The target was a thioredoxin family protein from Bacillaceae: MIIKVLGDDMRQCHHLEENINAAVEQAGVAAVVERLNEEEDILKYEVKSTPAVVIDDQVVSSGKLLTVKELKDLF

The starting binder was an antibody Fv: VH: EVQLVESGGGLVQPGGSLRLSCAASGYSIRITLTHWVRQAPGKGLEWVARVANGDDGESYNQKFKGRFTLSVDNSKNTAYLQMNSLRAEDTAVYYCARDSFDWWGQGTLVTVSS VL: DIQMTQSPSSLSASVGDRVTITCRSSQSIYDEDGYAYLHWYQQKPGKAPKLLIYTASKLDSGVPSRFSGSGSGTDFTLTISSLQPEDFATYFCSQDLTTPPTFGQGTKVEIK

Computed backbone of the complex, before any changes:
């Protein structure tokens, strides 16, 4: 499973990455977590707003700081 | 390089109007949140409003009760603050800021005086 | 609205001093995952605020390690372990858990 965090805001993206890492650990799934912070790369996913979460090339959230529980429900 | 530049400040009489601009570079305002925050001379910071593109992304401090409105021009990568019915207490430096306040502009001074 | 109250309003200190500034929120500013929506900014005269610390304790990129933040419940602290000449400024805490985001009144750190 490949999870991408899209955004350039350090605080929001760091918060999301921490929650994703916690959710991955708690769910016991194998995942690679990546950050995409370049505008060109972000815009290819056609997100409405950042921060955004992409799981296996599918945008699952935009403009929201997902909780650990919400992330686990997306796995 | 991320940069925000405010403009449009100046001297205006009570009851007047002024439009402030926040020109962004190094990122797209189309997918971000833009705030306006003001600081009266010698005072603290007061949040005014924020805007995002798309559905109902506008939120205002109720203190300004319909006197201020926000807009965005994506083609110019610029956000606007329209201020109407200005009062002496609206005298402040007006800053724009991105997203979680990670980047701020230099500010533009608005003086409301007879 | 969540009120943010800072103490002291001003202080005088010498280079090398340990400086402590406190911020109290009128209610909890934590989310369900324990994330504290408490942030610290530095503002020099005629300049915009600059983010120092986010989430109560995390340093923003490029911020010197002499800055640290801590807190629990509604009480938060910014500490400068050894004050430097460039640290004479006004410091603000903020919360953005709820709308409107709100700021403390500021603490001015002056040279003694």
């Amino acid at each position: 499973m490949i999870i991408k965090v899209l955004g350039d805001d350090m605080r929001q993206c760091h918060h999301l990455e921490e929650n994703i890492n916690a959710a991955v650990e708690q769910a016991g799934v194998a995942a690679v977590v990546e950050r995409l912070n370049e505008e060109e790369d972000i815009l290819k996913y056609e997100v409405k707003s950042t921060p955004a979460v992409v799981i296996d090339d599918q945008v699952v959230s935009s403009g929201k700081l997902l909780t650990v529980k919400e992330l686990k429900d997306l796995f | 390089e991320v940069q925000l530049v405010e403009s449009g400040g100046g001297l205006v009489q009570p009851g007047g109007s002024l439009r402030l601009s926040c020109a962004a570079s190094g990122y797209s305002i189309r997918i971000t949140l833009t705030h306006w925050v003001r600081q009266a001379p010698g005072k603290g910071l007061e949040w005014v409003a924020r805007v995002a593109n798309g559905d109902d992304g506008e939120s205002y401090n109720q203190k300004f009760k319909g006197r201020f409105t926000l807009s965005v021009d994506n083609s110019k990568n610029t956000a606007y603050l329209q201020m109407n019915s200005l009062r002496a207490e609206d005298t402040a430096v007006y800053y724009c800021a991105r997203d979680s306040f990670d980047w701020w502009g230099q500010g533009t001074l608005v003086t409301v005086s007879s | 609205d969540i009120q943010m109250t800072q103490s002291p309003s001003s202080l005088s200190a010498s280079v090398g001093d340990r400086v402590t500034i406190t911020c109290r929120s009128s209610q909890s500013i934590y989310d369900e995952d324990g994330y504290a929506y408490l942030h610290w900014y530095q503002q020099k005269p005629g300049k915009a605020p600059k983010l120092l610390i986010y989430t109560a304790s995390k340093l923003d990129s490029g911020v010197p390690s002499r800055f640290s933040g801590s807190g629990s419940g509604t009480d938060f602290t910014l500490t400068i372990s050894s004050l430097q000449p460039e640290d004479f400024a006004t410091y603000f805490c903020s919360q953005d858990l709820t709308t409107p985001p709100t700021f403390g009144q500021g603490t001015k750190v002056e040279i003694k």

Binder residues carry the prefix H: (heavy chain) or L: (light chain), and residues without a prefix belong to the target. Numbering is sequential along each chain. All structures and binding outcomes here were computed, not measured.

The site centred on Arg11, which formed a salt bridge with L:Asp96 and touched L:His39, L:Tyr54 and H:Ser100. CDR-H3 met the acidic loop residues Asp8 and Asp9, while CDR-H1 reached Glu39, Ile42, Leu43 and Thr50. The light chain covered the helix bearing His14, His15 and Glu18, and extended to Thr67 and Val68. Each design was built on and compared with the baseline, the best design so far.

## Design 1

The edits were H:Arg30 to Asp and L:Asp33 to Glu. The arginine had grazed Leu43 and Lys48; the aspartate had packed against Thr67 and Val68, hydrogen bonding to the Val68 backbone. Here the pair lowered predicted binding.

L:Glu33 kept those contacts and added a hydrogen bond to Asn19, but neighbouring L:Glu32 lost Thr67. H:Asp30 only brushed Lys48. Either the longer side chain or the charge reversal could have been responsible.

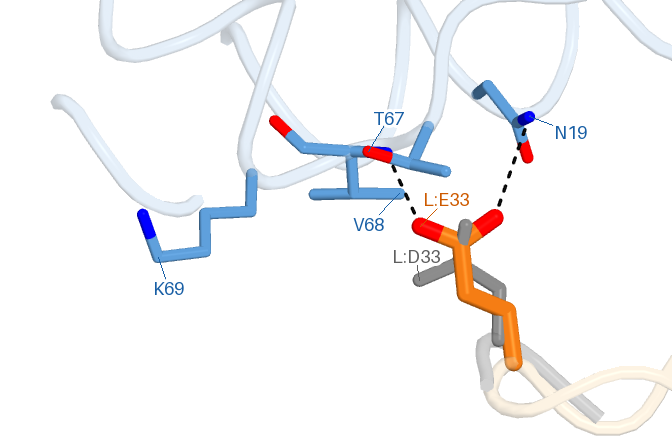
L:Asp33 to Glu beside Asn19, Thr67 and Val68, with the old side chain gray, the new one orange and target residues blue. Dashes in these pictures mark polar contacts in a single prediction; only those that persist from model to model count as bonds in the text.

## Design 2

L:Asp33, against Thr67 and Val68, became Asn, and L:Asp96, the salt-bridge partner of Arg11, became Glu. Predicted affinity for this variant fell sharply.

No reliable binding pose emerged. Both edits look conservative, but one removed a charge and the other lengthened an acid's reach, and either might have upset a close fit.

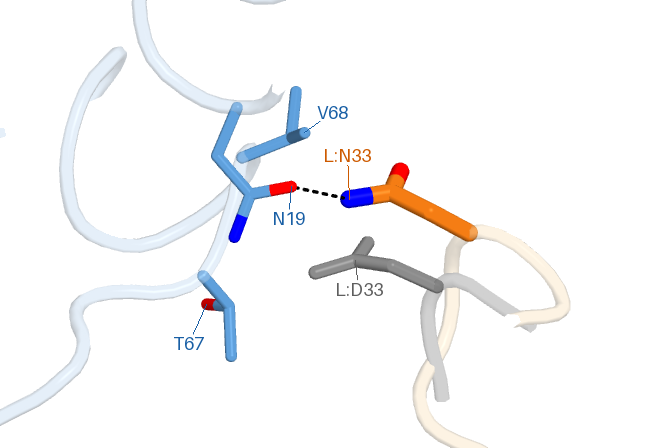
L:Asp33 to Asn, with Asn19, Thr67 and Val68.

## Design 3

H:Ser28, resting on Glu39, became Asp, and H:Asp102, close to the like-charged Asp9, became Gln. The variant looked like neither a better nor a worse binder than the baseline in the prediction.

H:Gln102 only skimmed the target, while H:Asp28 made a backbone hydrogen bond to Glu39 but placed its own charge nearby. One repulsion may simply have replaced another.

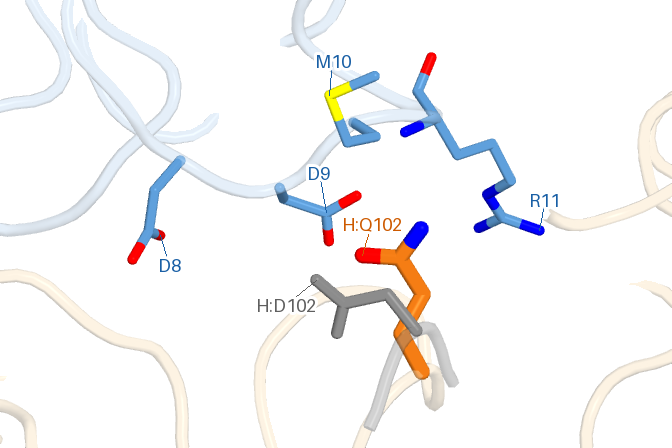
H:Asp102 to Gln, with Asp8, Asp9, Met10 and Arg11.

## Design 4

The edit was H:Ser100 to Thr. The serine had hydrogen bonded to Asp9 and Arg11 and packed on Arg11 and Gln12. Here the edit kept predicted binding steady.

Threonine retained a hydrogen bond to Asp9 and the Gln12 contact. The H:Arg98 salt bridge to Asp8 disappeared as one formed between H:Asp55 and Lys48, so gains and losses perhaps cancelled.

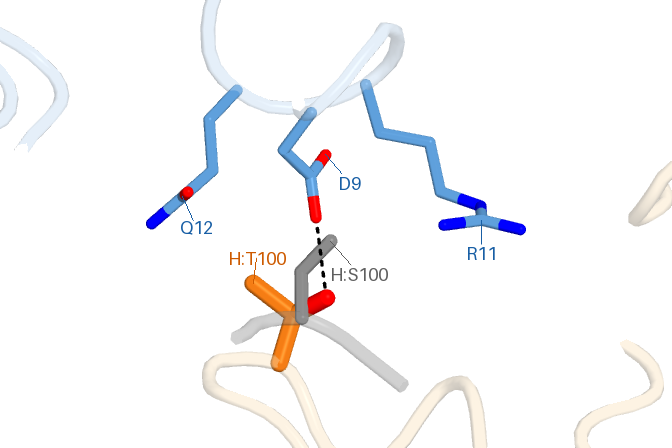
H:Ser100 to Thr, with Asp9, Arg11 and Gln12.

## Design 5

H:Arg98, which had packed on Asp8 and formed a salt bridge with it, became Ala. Predicted affinity stayed about the same.

Alanine made no lasting contact. The binder shifted, and H:Arg30 paired with Glu39, which may have compensated. A conspicuous salt bridge can be dispensable when an interface can rearrange.

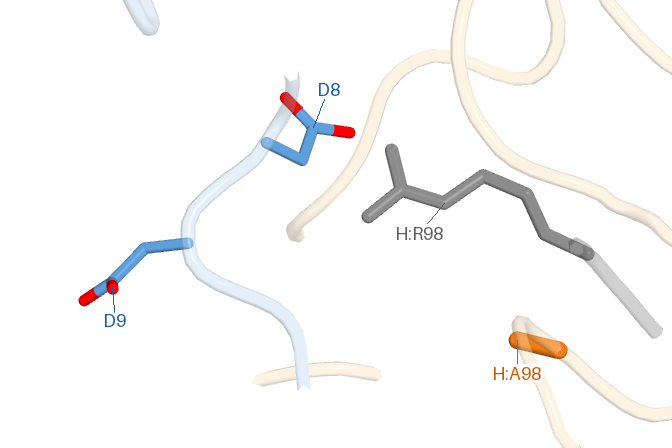
H:Arg98 to Ala, with Asp8 and Asp9.

## Design 6

The edits were H:Ser28 to His, beside Glu39, and L:Asp33 to Val, at the contact with Thr67 and Val68. The modelled variant looked like a far worse binder than the baseline.

Its placement on the target was uncertain. Valine's side chain cannot accept a hydrogen bond from a backbone, and all three replacements of L:Asp33 had now accompanied losses. That suggested a need for aspartate, although each came with a second edit.

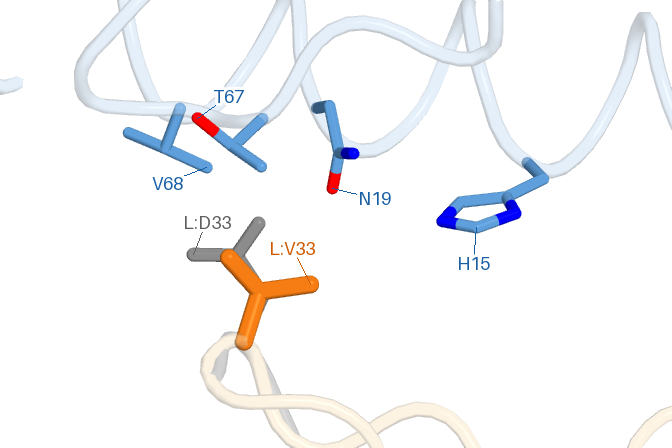
L:Asp33 to Val, laid onto the baseline's pose, with His15, Asn19, Thr67 and Val68.

## Design 7

L:Asp31, which had only lightly touched His15, became Gly. Here the edit greatly lowered predicted binding.

No dependable pose was found, and so faint a contact does not explain the loss. The aspartate may have helped shape CDR-L1, a loop that flexible glycine could loosen.

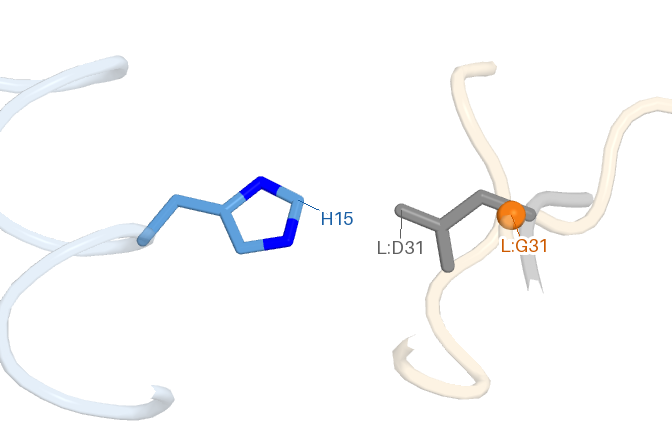
L:Asp31 to Gly, with His15.

## Design 8

H:Ser100, with its hydrogen bonds to Asp9 and Arg11, became Gln. Predicted affinity was essentially unchanged.

Glutamine kept only the packing on Gln12. The pose moved, H:Arg98 let go of Asp8, and H:Asp102 formed a salt bridge with Arg11. As with threonine, the interface seemed able to absorb a larger polar residue by trading contacts.

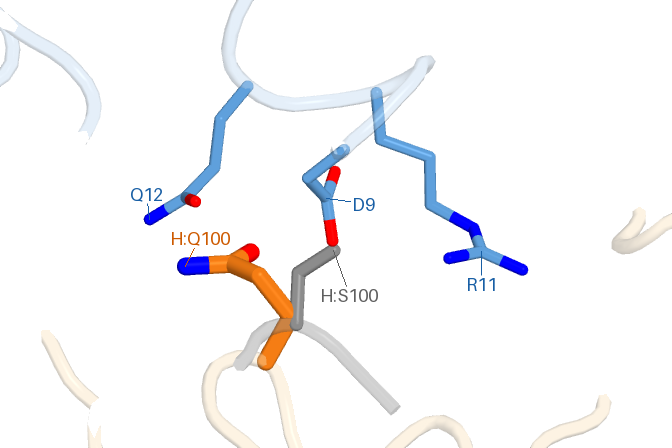
H:Ser100 to Gln, with Asp9, Arg11 and Gln12.

## Design 9

The edit was H:Thr32 to Ser, at a position that had just brushed Thr50. The variant looked like a better binder in the prediction and became the baseline.

Serine had no persistent target contact, but H:Asp55 gained a salt bridge to Lys48. Removing a methyl group may have let the heavy-chain loops settle differently. That bridge had also appeared in design 4 without a net gain, so it was at most a partial explanation.

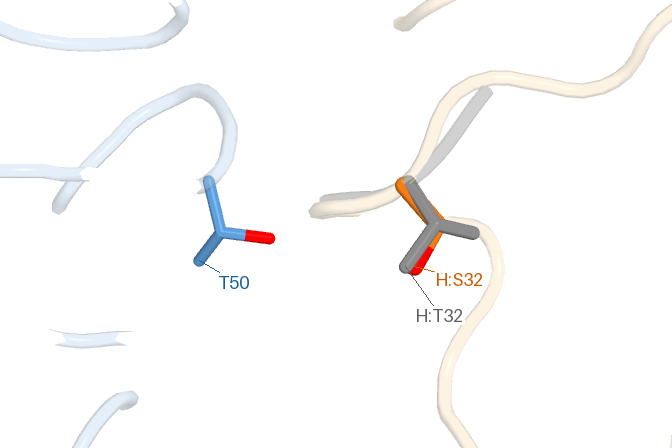
H:Thr32 to Ser, with Thr50.

## Design 10

Two partners of Arg11 changed: the framework residue L:Tyr54, packed against it, became Trp, and L:Asp96, salt-bridged to it, became Glu. Here the edits lowered predicted binding.

Tryptophan packed on Arg11 and His14, but glutamate scarcely reached Arg11, and the H:Asp55 bridge to Lys48 was also lost. Together with design 2, this suggested that the acid's length mattered, though L:Glu96 was never tested alone.

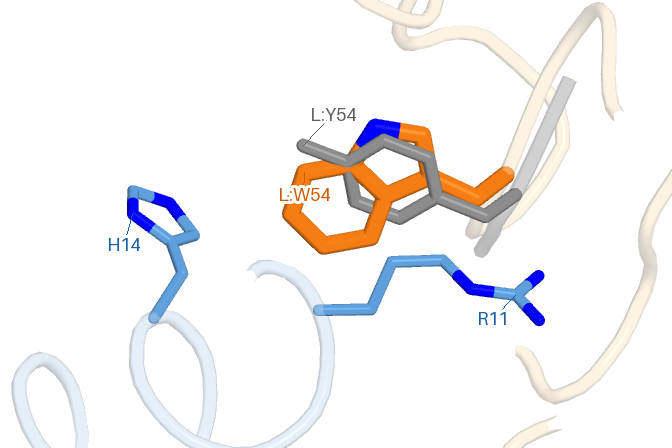
L:Tyr54 to Trp, with Arg11 and His14.

## Design 11

L:Glu32, which had lain against Thr67, became Ser. Predicted affinity for this variant went down.

Serine made only glancing contact with Thr67, and H:Asp55 again lost Lys48. The shorter, neutral side chain probably gave up useful packing, and perhaps some attraction to nearby Lys69.

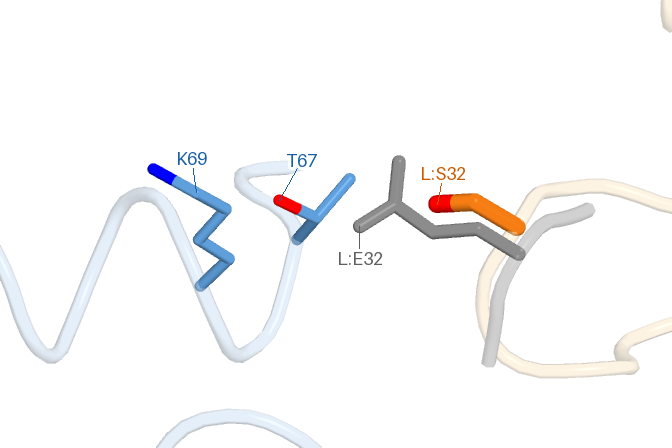
L:Glu32 to Ser, with Thr67 and Lys69.

## Design 12

The edits were L:Tyr35 to His and L:Lys58 to Tyr. The tyrosine had packed on His15 and Glu18 and hydrogen bonded to Glu18; the lysine had formed a salt bridge with Glu18. The modelled variant looked like a better binder, and both edits were carried forward.

L:His35 kept the old contacts and added a hydrogen bond to Asn19. L:Tyr58 packed on His14 and hydrogen bonded to Glu18, while L:Asp31 gained a hydrogen bond to His15. Polar rings can both pack and hydrogen bond, which plausibly suited this helix, though the two contributions could not be separated.

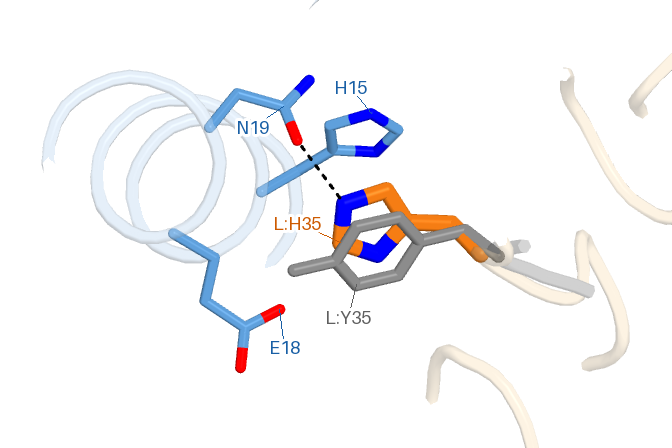
L:Tyr35 to His, with His15, Glu18 and Asn19.

## Design 13

H:Ile31 became Leu and L:Asp60 became Gln. In the baseline, the isoleucine had packed on Lys48 and Ser49 and hydrogen bonded through its backbone to Thr50; the aspartate had grazed Met10. Here the pair raised predicted binding and joined the baseline.

Leucine packed on Val47 and Ser49, keeping the Thr50 bonds, and H:Ser28 gained a hydrogen bond to Glu39. L:Gln60 remained peripheral. Leucine's different branching may have fitted this loop better, but removing a negative charge could also have helped.

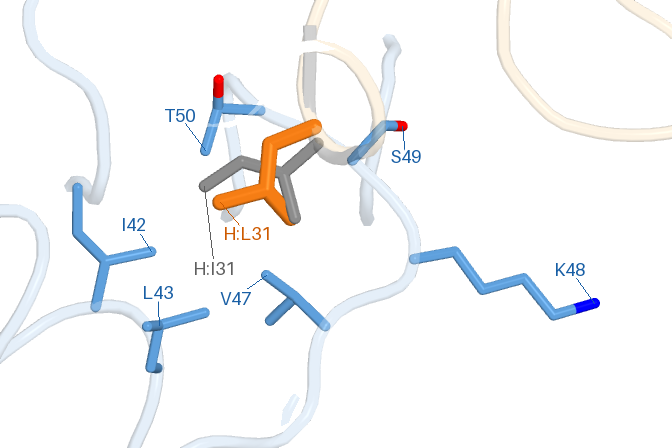
H:Ile31 to Leu, with Val47, Lys48, Ser49 and Thr50.

## Design 14

The edits were H:Tyr27 to Glu and L:Thr55 to Leu, at residues that had lightly touched Glu39 and Arg11, respectively. Predicted affinity dropped.

L:Leu55 packed on Arg11 and His15, while H:Glu27 stayed marginal. However, H:Leu31 lost its backbone-to-backbone hydrogen bond with Thr50. Removing the aromatic ring may have unsettled CDR-H1, or the leucine may have nudged the binder aside.

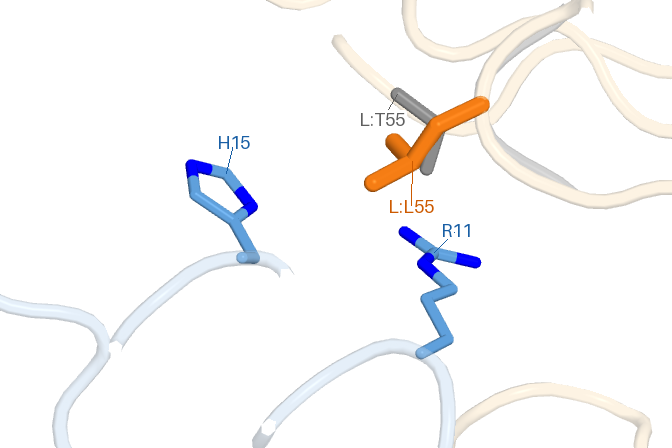
L:Thr55 to Leu, with Arg11 and His15.

## Design 15

H:Ser28, hydrogen bonded to Glu39, became Thr, and L:Tyr37, packed on His15, became Leu. The variant looked about as good as the baseline in the prediction and was not adopted.

Threonine kept the hydrogen bond and added another through its backbone, whereas leucine hardly touched His15. The changes may have balanced, or neither mattered much.

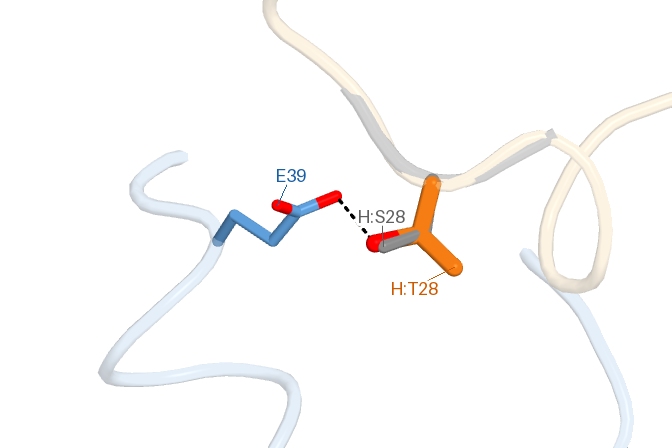
H:Ser28 to Thr, with Glu39.

## The resulting binder

The overall best was design 13, predicted to bind far better than the start, with a confidently modelled interface. It carried H:Ile31 to Leu, H:Thr32 to Ser, L:Tyr35 to His, L:Lys58 to Tyr and L:Asp60 to Gln.

Its sequence was: VH: EVQLVESGGGLVQPGGSLRLSCAASGYSIRLSLTHWVRQAPGKGLEWVARVANGDDGESYNQKFKGRFTLSVDNSKNTAYLQMNSLRAEDTAVYYCARDSFDWWGQGTLVTVSS VL: DIQMTQSPSSLSASVGDRVTITCRSSQSIYDEDGHAYLHWYQQKPGKAPKLLIYTASYLQSGVPSRFSGSGSGTDFTLTISSLQPEDFATYFCSQDLTTPPTFGQGTKVEIK

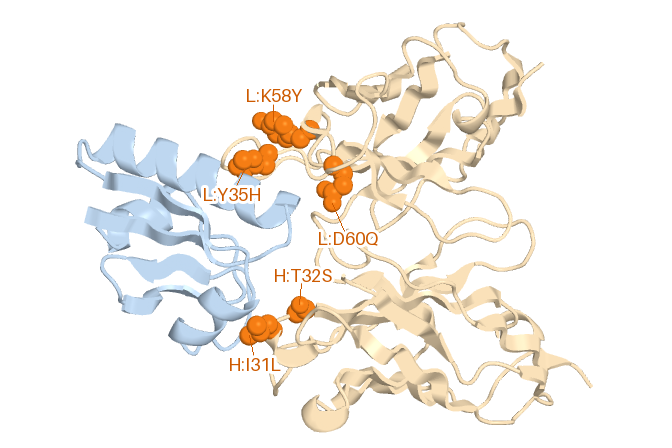
The whole final complex, with the target pale blue, the binder pale orange and side chains that differ from the start as orange spheres.

## What the target wants

The predictions favored surrounding Arg11 with a short acid, L:Asp96, and the rings of L:His39 and L:Tyr54. Along the helix from His14 to Asn19, they favored polar aromatics, namely L:His35 and L:Tyr58 together. CDR-L1 fared best with its acids intact: L:Asp31 near His15, L:Glu32 on Thr67 and L:Asp33 at the Val68 backbone. Near Val47 to Thr50, the preferred arrangement was hydrophobic H:Leu31, bonded through its backbone to Thr50, beside a small H:Ser32. CDR-H3 was more forgiving at H:Arg98, H:Ser100 and H:Asp102.

The predictions argued against glycine at L:31 and serine at L:32 and, less directly, against replacing L:Asp33 or lengthening L:Asp96. They also cautioned against adding bulk around Arg11, since both designs that placed a larger hydrophobic residue there lost established contacts and predicted affinity.